A bulky tyrosine stands beside a patch of small alanines on the first helix of the target, ATP synthase subunit delta from an unclassified Elusimicrobiota bacterium. Every structure and binding outcome here comes from computation, with nothing measured.

Target sequence: MKRIAYAYAAALFSVAIEKKAQAATLEQLTAAASLMSAEKRLMVFFRNPSIPSKEKNALIERAFASMPLVKNFLLLAVRRKVVHLAGDIAAAYKVMLDQSLGQEPVTITSAVELSNDKRRQLAATLAKMLGAGVIPDFKVDPGIMAGIVIRYRDKIIDGSIKGQYEALKRSLVLI

The starting binder, a three-helix miniprotein of 65 residues: MSSSSERDERLYSYFRKVLKKAPDDDDDDIEKAFRLARKLVRLLELDPDSEEYEEILDDDDDDDD

In silico complex, binder last:
């Protein structure tokens, strides 16, 4: 992901916080990025240097009139010739939003489906150990030998062979 | 209410988190990204038809290569 995309995402996110529109802005930005990805003619239009800026701006103002912050962002992105990064910018923005909510995505893979009680217990334990909210994604993969595999950021705790609940607990406490 | 100092601290913290994983990244790269983001915040808050908008865009820094 380009460093420039992070700069645009951080700027947009900072303004959205002050307008109390962080989540709405992500939805609108994602929709705009998806539209540009789906309609290659739009990208050709915005990147064509023979088309006057006034015409590019008029299209954005009509299409995004109800979304003033995303409208201004797209006007800027066309002017700075970064409209092709809209998807990368939306992805970086989402990371910033998730971090601002104090929520950590965690993937939990098990050989067999965990009961609802065990899923709740594991999520609560992880939240306590991490000191933050947890967004658990429970997956079932019969191909692992046994136990549980937890992925958190760039750490992997593979309990499939030595998949002892206690080994997992010790590993998380040491973080 | 958020101050400009609090906004700057948030911006800088985002870049430090993102750039920490690259061992080659230095404070100069973080500083360039931070200056770009501050410029972009100003532009997002301004009327695109205003003179100040055009003055900020015409800054001699080449920051969007």
């Amino acid at each position: 992901m380009k460093r420039i995309a992070y700069a645009y995402a951080a700027a947009l996110f900072s303004v959205a916080i002050e307008k109390k529109a962080q989540a709405a802005t992500l939805e609108q930005l994602t929709a705009a990025a998806s539209l540009m990805s789906a309609e290659k003619r739009l990208m050709v239009f915005f990147r064509n240097p023979s088309i006057p800026s006034k015409e590019k701006n008029a299209l954005i103002e009509r299409a995004f009139a109800s979304m003033p912050l995303v409208k201004n962002f797209l006007l800027l992105a066309v002017r700075r010739k970064v409209v092709h990064l809209a998807g990368d910018i939306a992805a970086a923005y989402k990371v910033m939003l998730d971090q601002s909510l104090g929520q950590e995505p965690v993937t939990i893979t098990s050989a067999v489906e965990l009961s609802n009680d065990k899923r709740r217990q594991l999520a609560a334990t992880l939240a306590k150990m991490l000191g933050a909210g947890v967004i658990p994604d429970f997956k079932v993969d019969p191909g692992i030998m046994a136990g549980i595999v937890i992925r958190y950021r760039d750490k992997i705790i593979d309990g499939s062979i030595k998949g002892q609940y206690e080994a997992l607990k010790r590993s998380l406490v040491l973080i | 209410m958020s101050s400009s100092s609090e906004r700057d601290e948030r911006l800088y913290s985002y870049f430090r988190k993102v750039l920490k994983k690259a061992p080659d990244d230095d404070d100069d790269d973080i500083e360039k990204a931070f200056r770009l983001a501050r410029k972009l915040v100003r532009l997002l808050e301004l009327d695109p038809d205003s003179e100040e908008y055009e003055e900020i865009l015409d800054d001699d820094d080449d920051d969007d290569d």

The tyrosine is target Tyr6, and the patch comprises Ala7, Ala10 and Ala11. Each design makes swaps in the template, the best binder so far, and is compared with it.

## Design 1

Is the Glu54Ile variant predicted to bind the target more tightly than the starting template?

Prediction: No, binding is essentially unchanged. On the binder's third helix, Glu54 forms a salt bridge with target Arg79, whereas isoleucine finds no lasting partner. The bridge may be worth little, or a new contact between binder Pro48 and target Leu75 may compensate. The template stays.

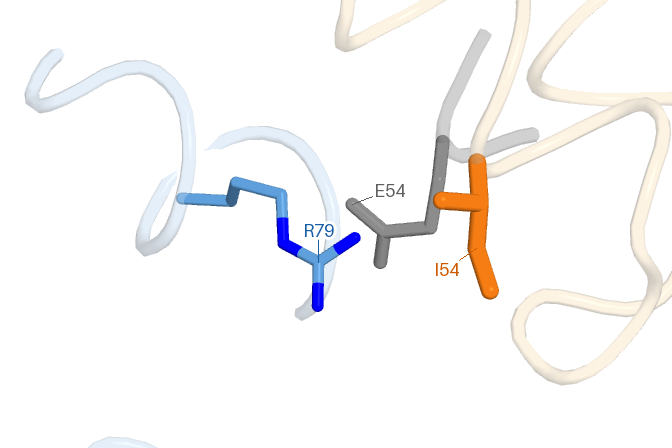
Glu54Ile near target Arg79, with the old side chain gray, the new one orange and target residues blue. Dashes in these pictures mark polar contacts in a single prediction; only those that persist from model to model count as bonds in the text.

## Design 2

Assume Val18Met and Val41Ala are introduced. Is binding predicted to drop?

Prediction: No, it is expected to rise. On the binder's first helix, Met18 rests against target Tyr6 as valine did. On the second, Ala41 keeps target Ala11 but lets go of Val15. Backbone hydrogen bonds also appear, linking binder Tyr14 to target Tyr6 and binder Leu44 to target Asn72. The helices may seat better, though neither swap can claim the credit alone. Both enter the template.

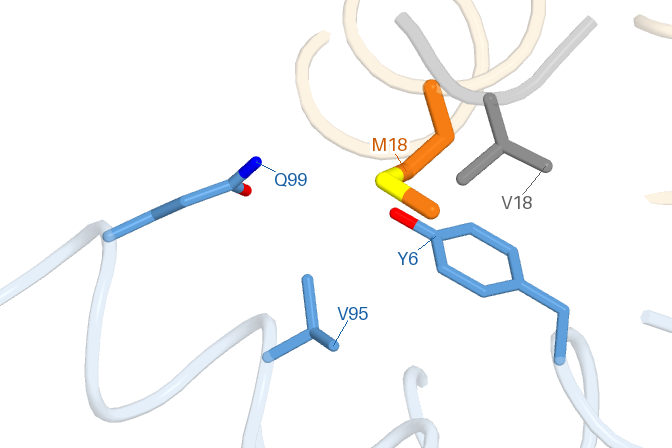
Val18Met with target Tyr6, Val95 and Gln99.

## Design 3

Do Leu40Ile, Ala41Val and Leu44Met together reduce the binder's predicted affinity?

Prediction: No, affinity seems steady. Along the second helix, Ile40 adds target Ala11 and Val41 regains target Val15. Met44 reaches target Leu69 but gives up leucine's contacts with Ala11, Asn72 and Leu76, including the hydrogen bond. These hydrophobic trades may cancel out, and none is kept.

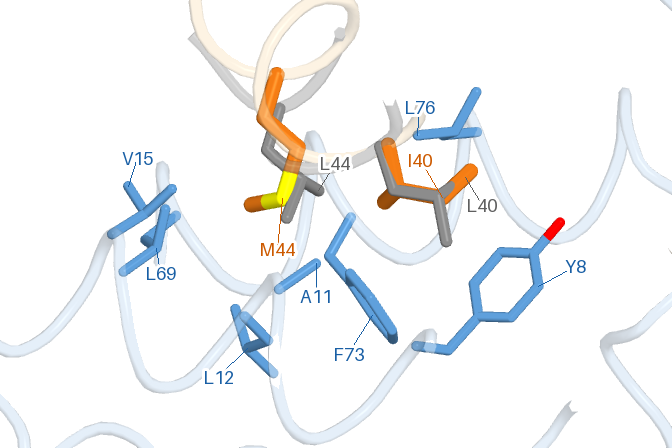
Leu44Met and Leu40Ile among target Tyr8, Ala11, Leu12, Val15, Leu69, Phe73 and Leu76.

## Design 4

Compare the Leu43Phe variant with the template: which is predicted to bind more tightly?

Prediction: The template, by a wide margin. Leu43, on the second helix, lies against target Leu76. With phenylalanine, the binder cannot be placed on the target with any confidence. A rigid ring may be too bulky here, but there are no reliable contacts to confirm that. Leu43 stays.

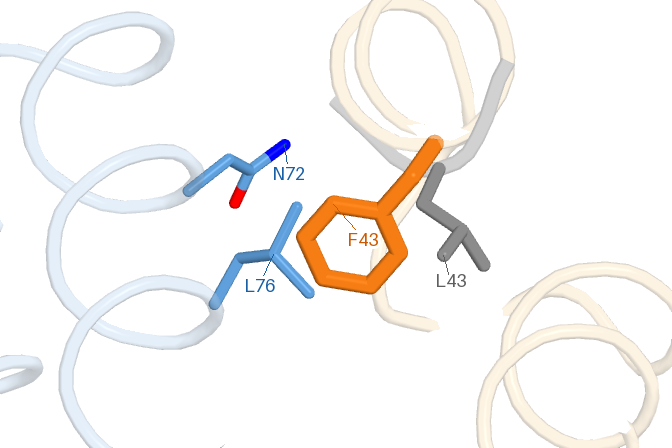
Leu43Phe with target Asn72 and Leu76.

## Design 5

Is a variant carrying Pro48Ala and Glu54Tyr expected to bind more tightly than the template?

Prediction: No, binding is weaker. The binder's loop residue Pro48 touches target Leu75, and Glu54 pairs with target Arg79; neither replacement holds a contact. Binder Tyr14 also loses its hydrogen bond to target Tyr6. Since Glu54Ile shed the same bridge harmlessly, the likelier causes are losing proline's packing and stiffness or adding tyrosine's bulk. Both swaps are dropped.

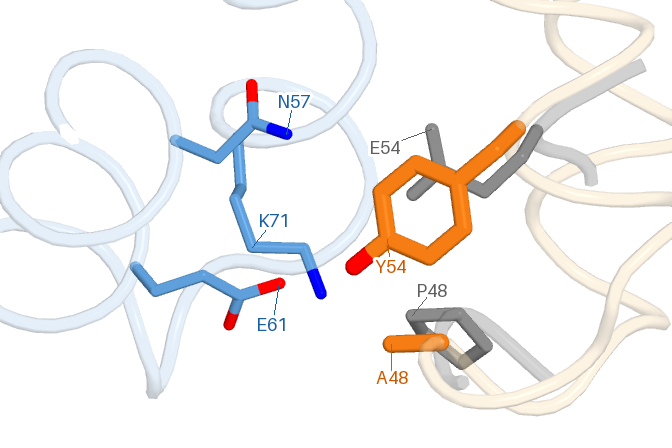
Pro48Ala and Glu54Tyr with target Asn57, Glu61 and Lys71, the old binder overlaid on the new pose.

## Design 6

Suppose Arg10Met and Glu45Asp are made. Is binding predicted to fall?

Prediction: No, it should stay level. On the first helix, Met10 keeps target Ile17 and adds Ser14 but forfeits arginine's salt bridge to Glu18. On the second, Asp45 leaves target Val15 and pairs with Lys19, while remaining near the like-charged Glu18. Gains and losses appear to balance, so the template stands.

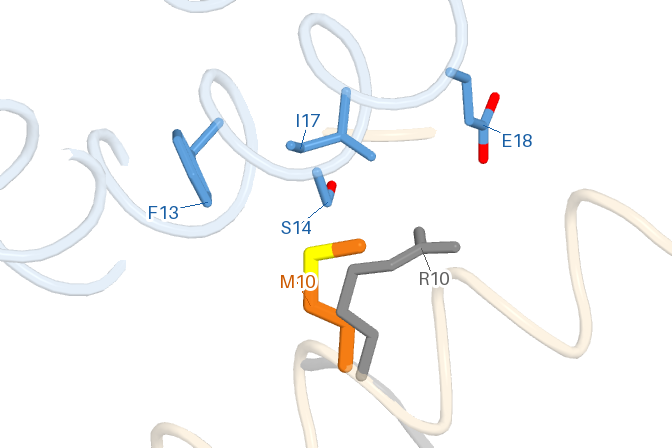
Arg10Met beside target Phe13, Ser14, Ile17 and Glu18.

## Design 7

Does Leu40Ile by itself lower the modelled affinity?

Prediction: No, affinity appears to hold. Isoleucine keeps leucine's contacts with target Tyr8 and Leu76 and adds Ala7 and Ala11, while binder Leu44 shifts from target Leu76 to Leu69. Either branched side chain seems to suit this hydrophobic spot. The template is unchanged.

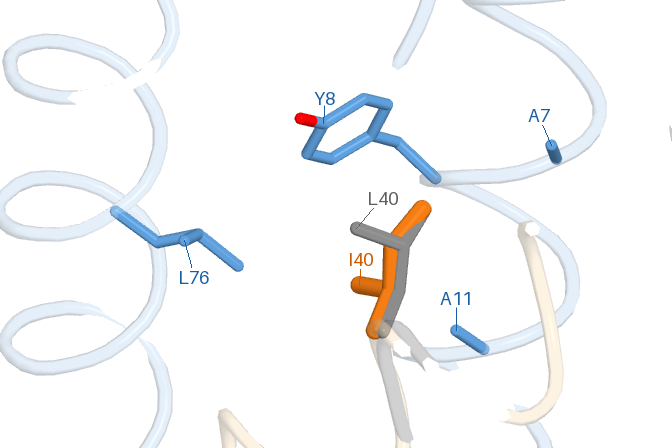
Leu40Ile with target Ala7, Tyr8, Ala11 and Leu76.

## Design 8

Set a variant with Ala22Asn, Leu40Ile and Asp60Leu beside the template: which has the tighter predicted binding?

Prediction: The variant. Binder position 22, in a loop, has no regular target contact before or after. Ile40 gains target Ala7 and Ala11 but leaves Leu76. On the third helix, Leu60 leans on target Arg80, which aspartate did not engage.

Leucine can cover the hydrocarbon part of an arginine, and it also removes a charge from a very acidic tail. Because Leu40Ile alone was neutral, the gain probably involves the other swaps or the combination. All three are carried forward.

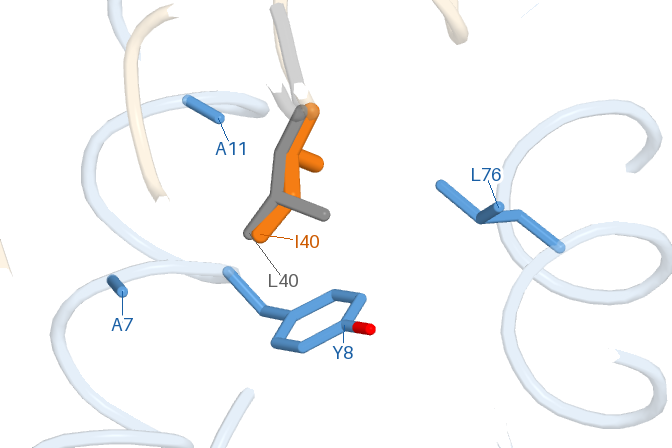
Leu40Ile against target Ala7, Tyr8, Ala11 and Leu76.

## Design 9

With Leu11Ile and Asp29Glu, is the binder predicted to hold the target more tightly?

Prediction: No, binding is much the same. On the first helix, Ile11 retains target Ser14 but loses Ala10. On the second, Glu29 still touches target Arg3, without aspartate's salt bridge. These losses seem to cost little, but neither swap is adopted.

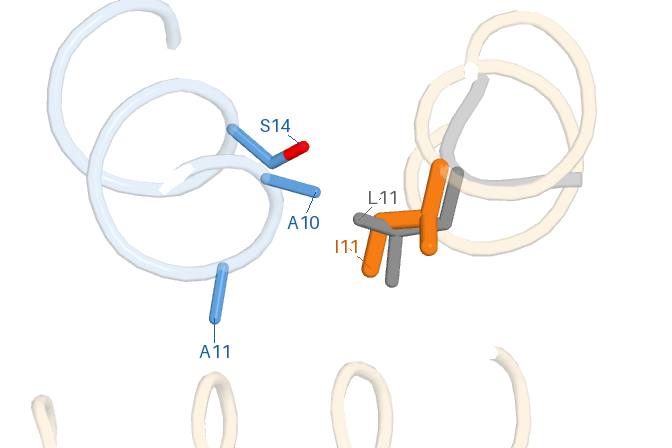
Leu11Ile facing target Ala10, Ala11 and Ser14.

## Design 10

Assume Leu19Tyr is introduced. Is binding expected to weaken?

Prediction: No, it is expected to stay level. Leu19, late in the first helix, has no consistent contact in this template, while tyrosine reaches target Arg3. Binder Leu44 meanwhile loses target Val15, perhaps offsetting a modest gain. The template keeps leucine.

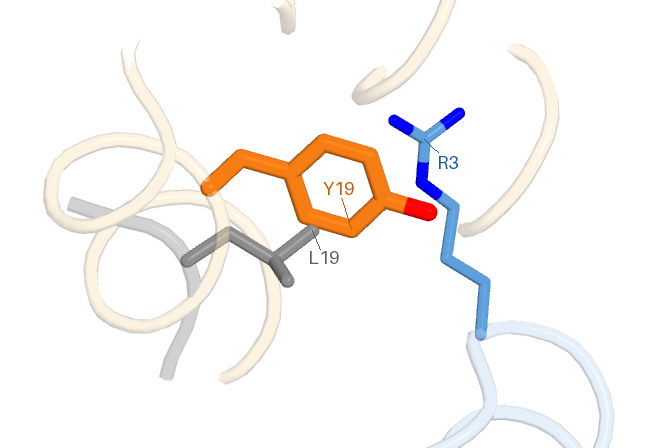
Leu19Tyr next to target Arg3.

## Design 11

Does Phe15Leu reduce the binder's predicted affinity for the target?

Prediction: No, affinity seems to increase. Phe15, on the first helix, covers target Tyr6, Ala7 and Ala10, and leucine gives up Ala7. Yet its neighbors gain: binder Arg10 hydrogen-bonds to target Ser14, binder Tyr14 reaches target Ala10, and binder Met18 reaches target Ala92.

The smaller side chain plausibly lets the helix settle closer, outweighing the loss of binder Arg10's contact with target Ile17 and binder Asp25's bridge to target Arg3. Leu15 joins the template.

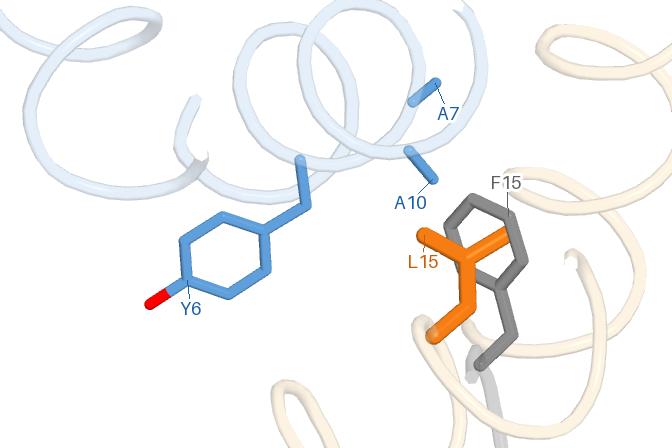
Phe15Leu over target Tyr6, Ala7 and Ala10.

## Design 12

Compare the Leu11Ile variant with this template: which is modelled as the tighter binder?

Prediction: Neither; they look equivalent. Both side chains sit on target Ala10 and Ser14, a shallow surface that seems indifferent to where the chain branches. Leu11 remains.

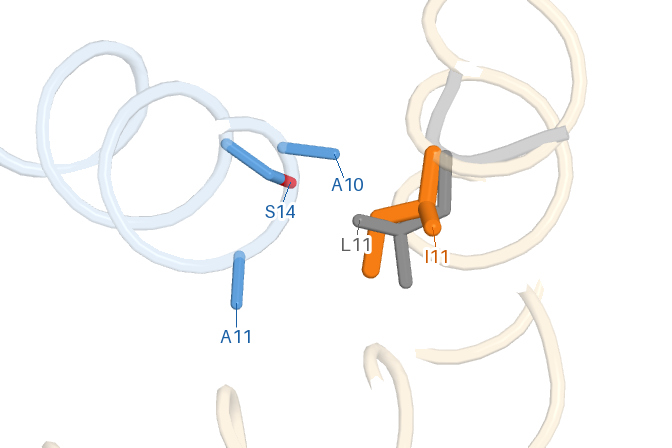
Leu11Ile with target Ala10, Ala11 and Ser14.

## Design 13

Are Leu11Ile and Leu19Tyr together predicted to tighten binding?

Prediction: No, there is no appreciable change. Ile11 slips off target Ala10, and binder Arg10 loses its hydrogen bond to target Ser14. Position 19 now meets target Tyr6 as either leucine or tyrosine. Each swap was neutral alone, and the pair is likewise left out.

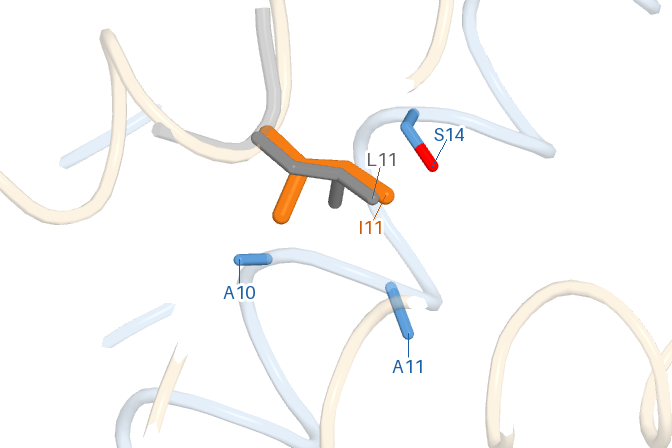
Leu11Ile near target Ala10, Ala11 and Ser14.

## Design 14

Suppose Lys21Glu is made. Is binding predicted to drop?

Prediction: No, it should remain level. Lys21, at the end of the first helix, has no stable partner, while glutamate forms a salt bridge with target Arg153. Water competes for exposed charges, which may explain why the pairing adds so little. The swap is not retained.

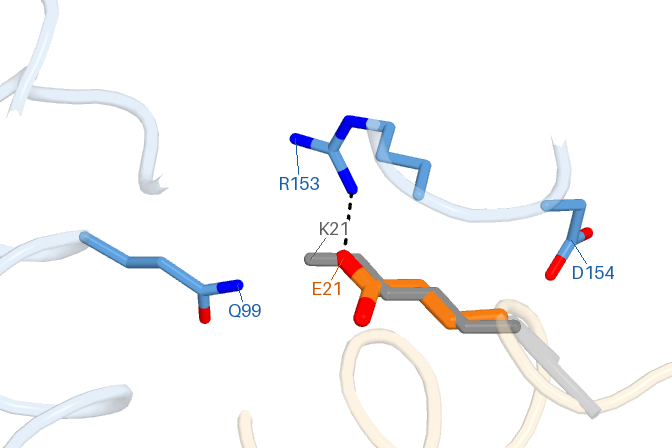
Lys21Glu with target Gln99, Arg153 and Asp154.

## Design 15

Does Asp61Glu cost the binder any predicted affinity?

Prediction: No, affinity seems steady. Asp61, on the third helix, forms a salt bridge with target Arg80, which the longer glutamate only grazes. Binder Lys21 also comes near the like-charged target Lys2. Neither change appears to matter much, and the template stays.

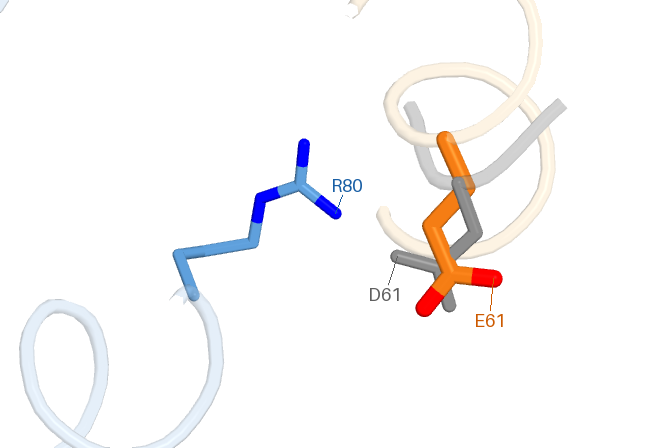
Asp61Glu beside target Arg80.

## Design 16

Between the template and a variant with Leu11Phe and Ile40Ala, which is expected to bind more tightly?

Prediction: The template. Phe11 touches target Ala10 and Ser14 just as leucine does, but Ala40 keeps only target Tyr8, abandoning Ala7 and Ala11. Binder Arg10 loses its hydrogen bond, and binder Tyr14 leaves target Ala10. Alanine may leave a gap that leucine and isoleucine both fill, or the ring may prop the first helix away. The pair cannot be disentangled, and both are discarded.

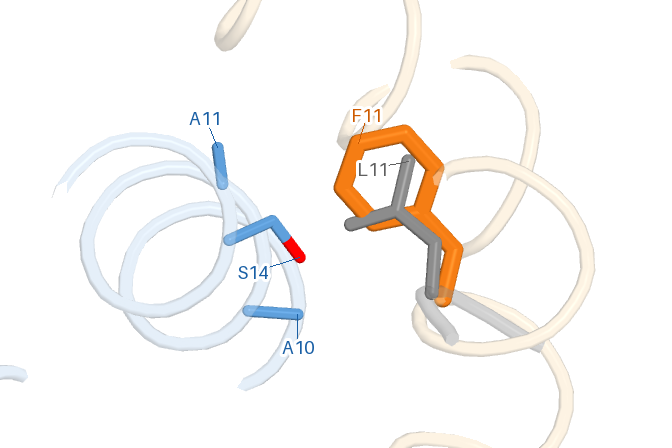
Leu11Phe against target Ala10, Ala11 and Ser14.

## Design 17

Is a variant with Ser4Arg, Lys21Glu and Asp61Glu predicted to bind more tightly than the template?

Prediction: No, binding is essentially unchanged. Position 4, early in the first helix, stays clear of the target with either residue. Glu21 makes no bridge this time, suggesting that pairing is fragile, and Glu61 again only brushes target Arg80. None of the swaps is kept.

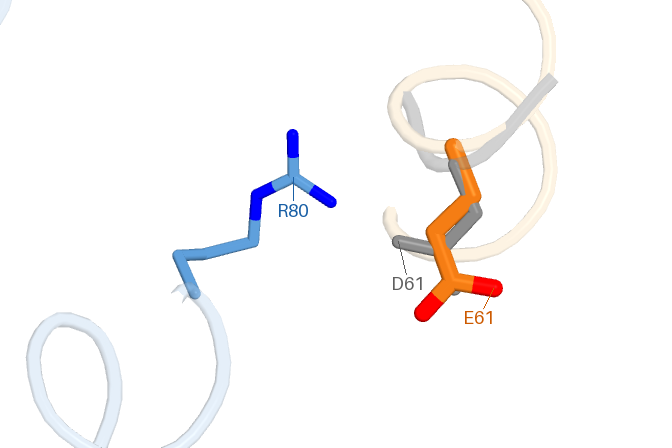
Asp61Glu near target Arg80.

## What the predictions favor

The best binder is Design 11, carrying Phe15Leu, Val18Met, Ala22Asn, Leu40Ile, Val41Ala and Asp60Leu. It is predicted to bind far better than the start, with a confidently modelled interface.

Final sequence: MSSSSERDERLYSYLRKMLKKNPDDDDDDIEKAFRLARKIARLLELDPDSEEYEEILDDLDDDDD

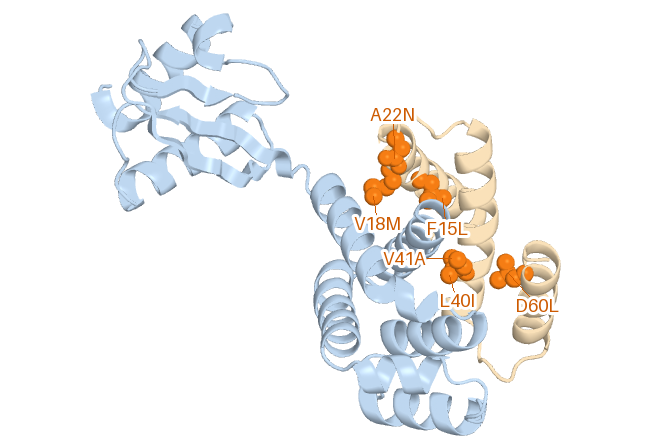
The final complex, with the target pale blue, the binder pale orange and side chains that differ from the start as orange spheres.

The predictions favor well-fitted hydrophobic side chains on two binder helices. On the first, Leu11, Tyr14, Leu15 and Met18 cover the target surface around Tyr6, Ala10, Ser14 and Met96. Position 15 prefers leucine to phenylalanine, while position 11 accepts leucine or isoleucine.

On the second helix, leucine or isoleucine suits position 40 against target Tyr8 and the neighboring alanines, and alanine suffices at 41. Leu43 meets target Leu76, and Leu44 lies among target Leu12, Leu69 and Phe73. On the third helix, Leu60 covers target Arg80, though its benefit appears only in combination.

Salt bridges to target Arg3, Glu18, Arg79 and Arg80 ring this core, but gaining or losing one generally leaves predicted binding level. Above all, the predictions argue against phenylalanine at binder position 43, and they also disfavor Pro48Ala with Glu54Tyr and Leu11Phe with Ile40Ala.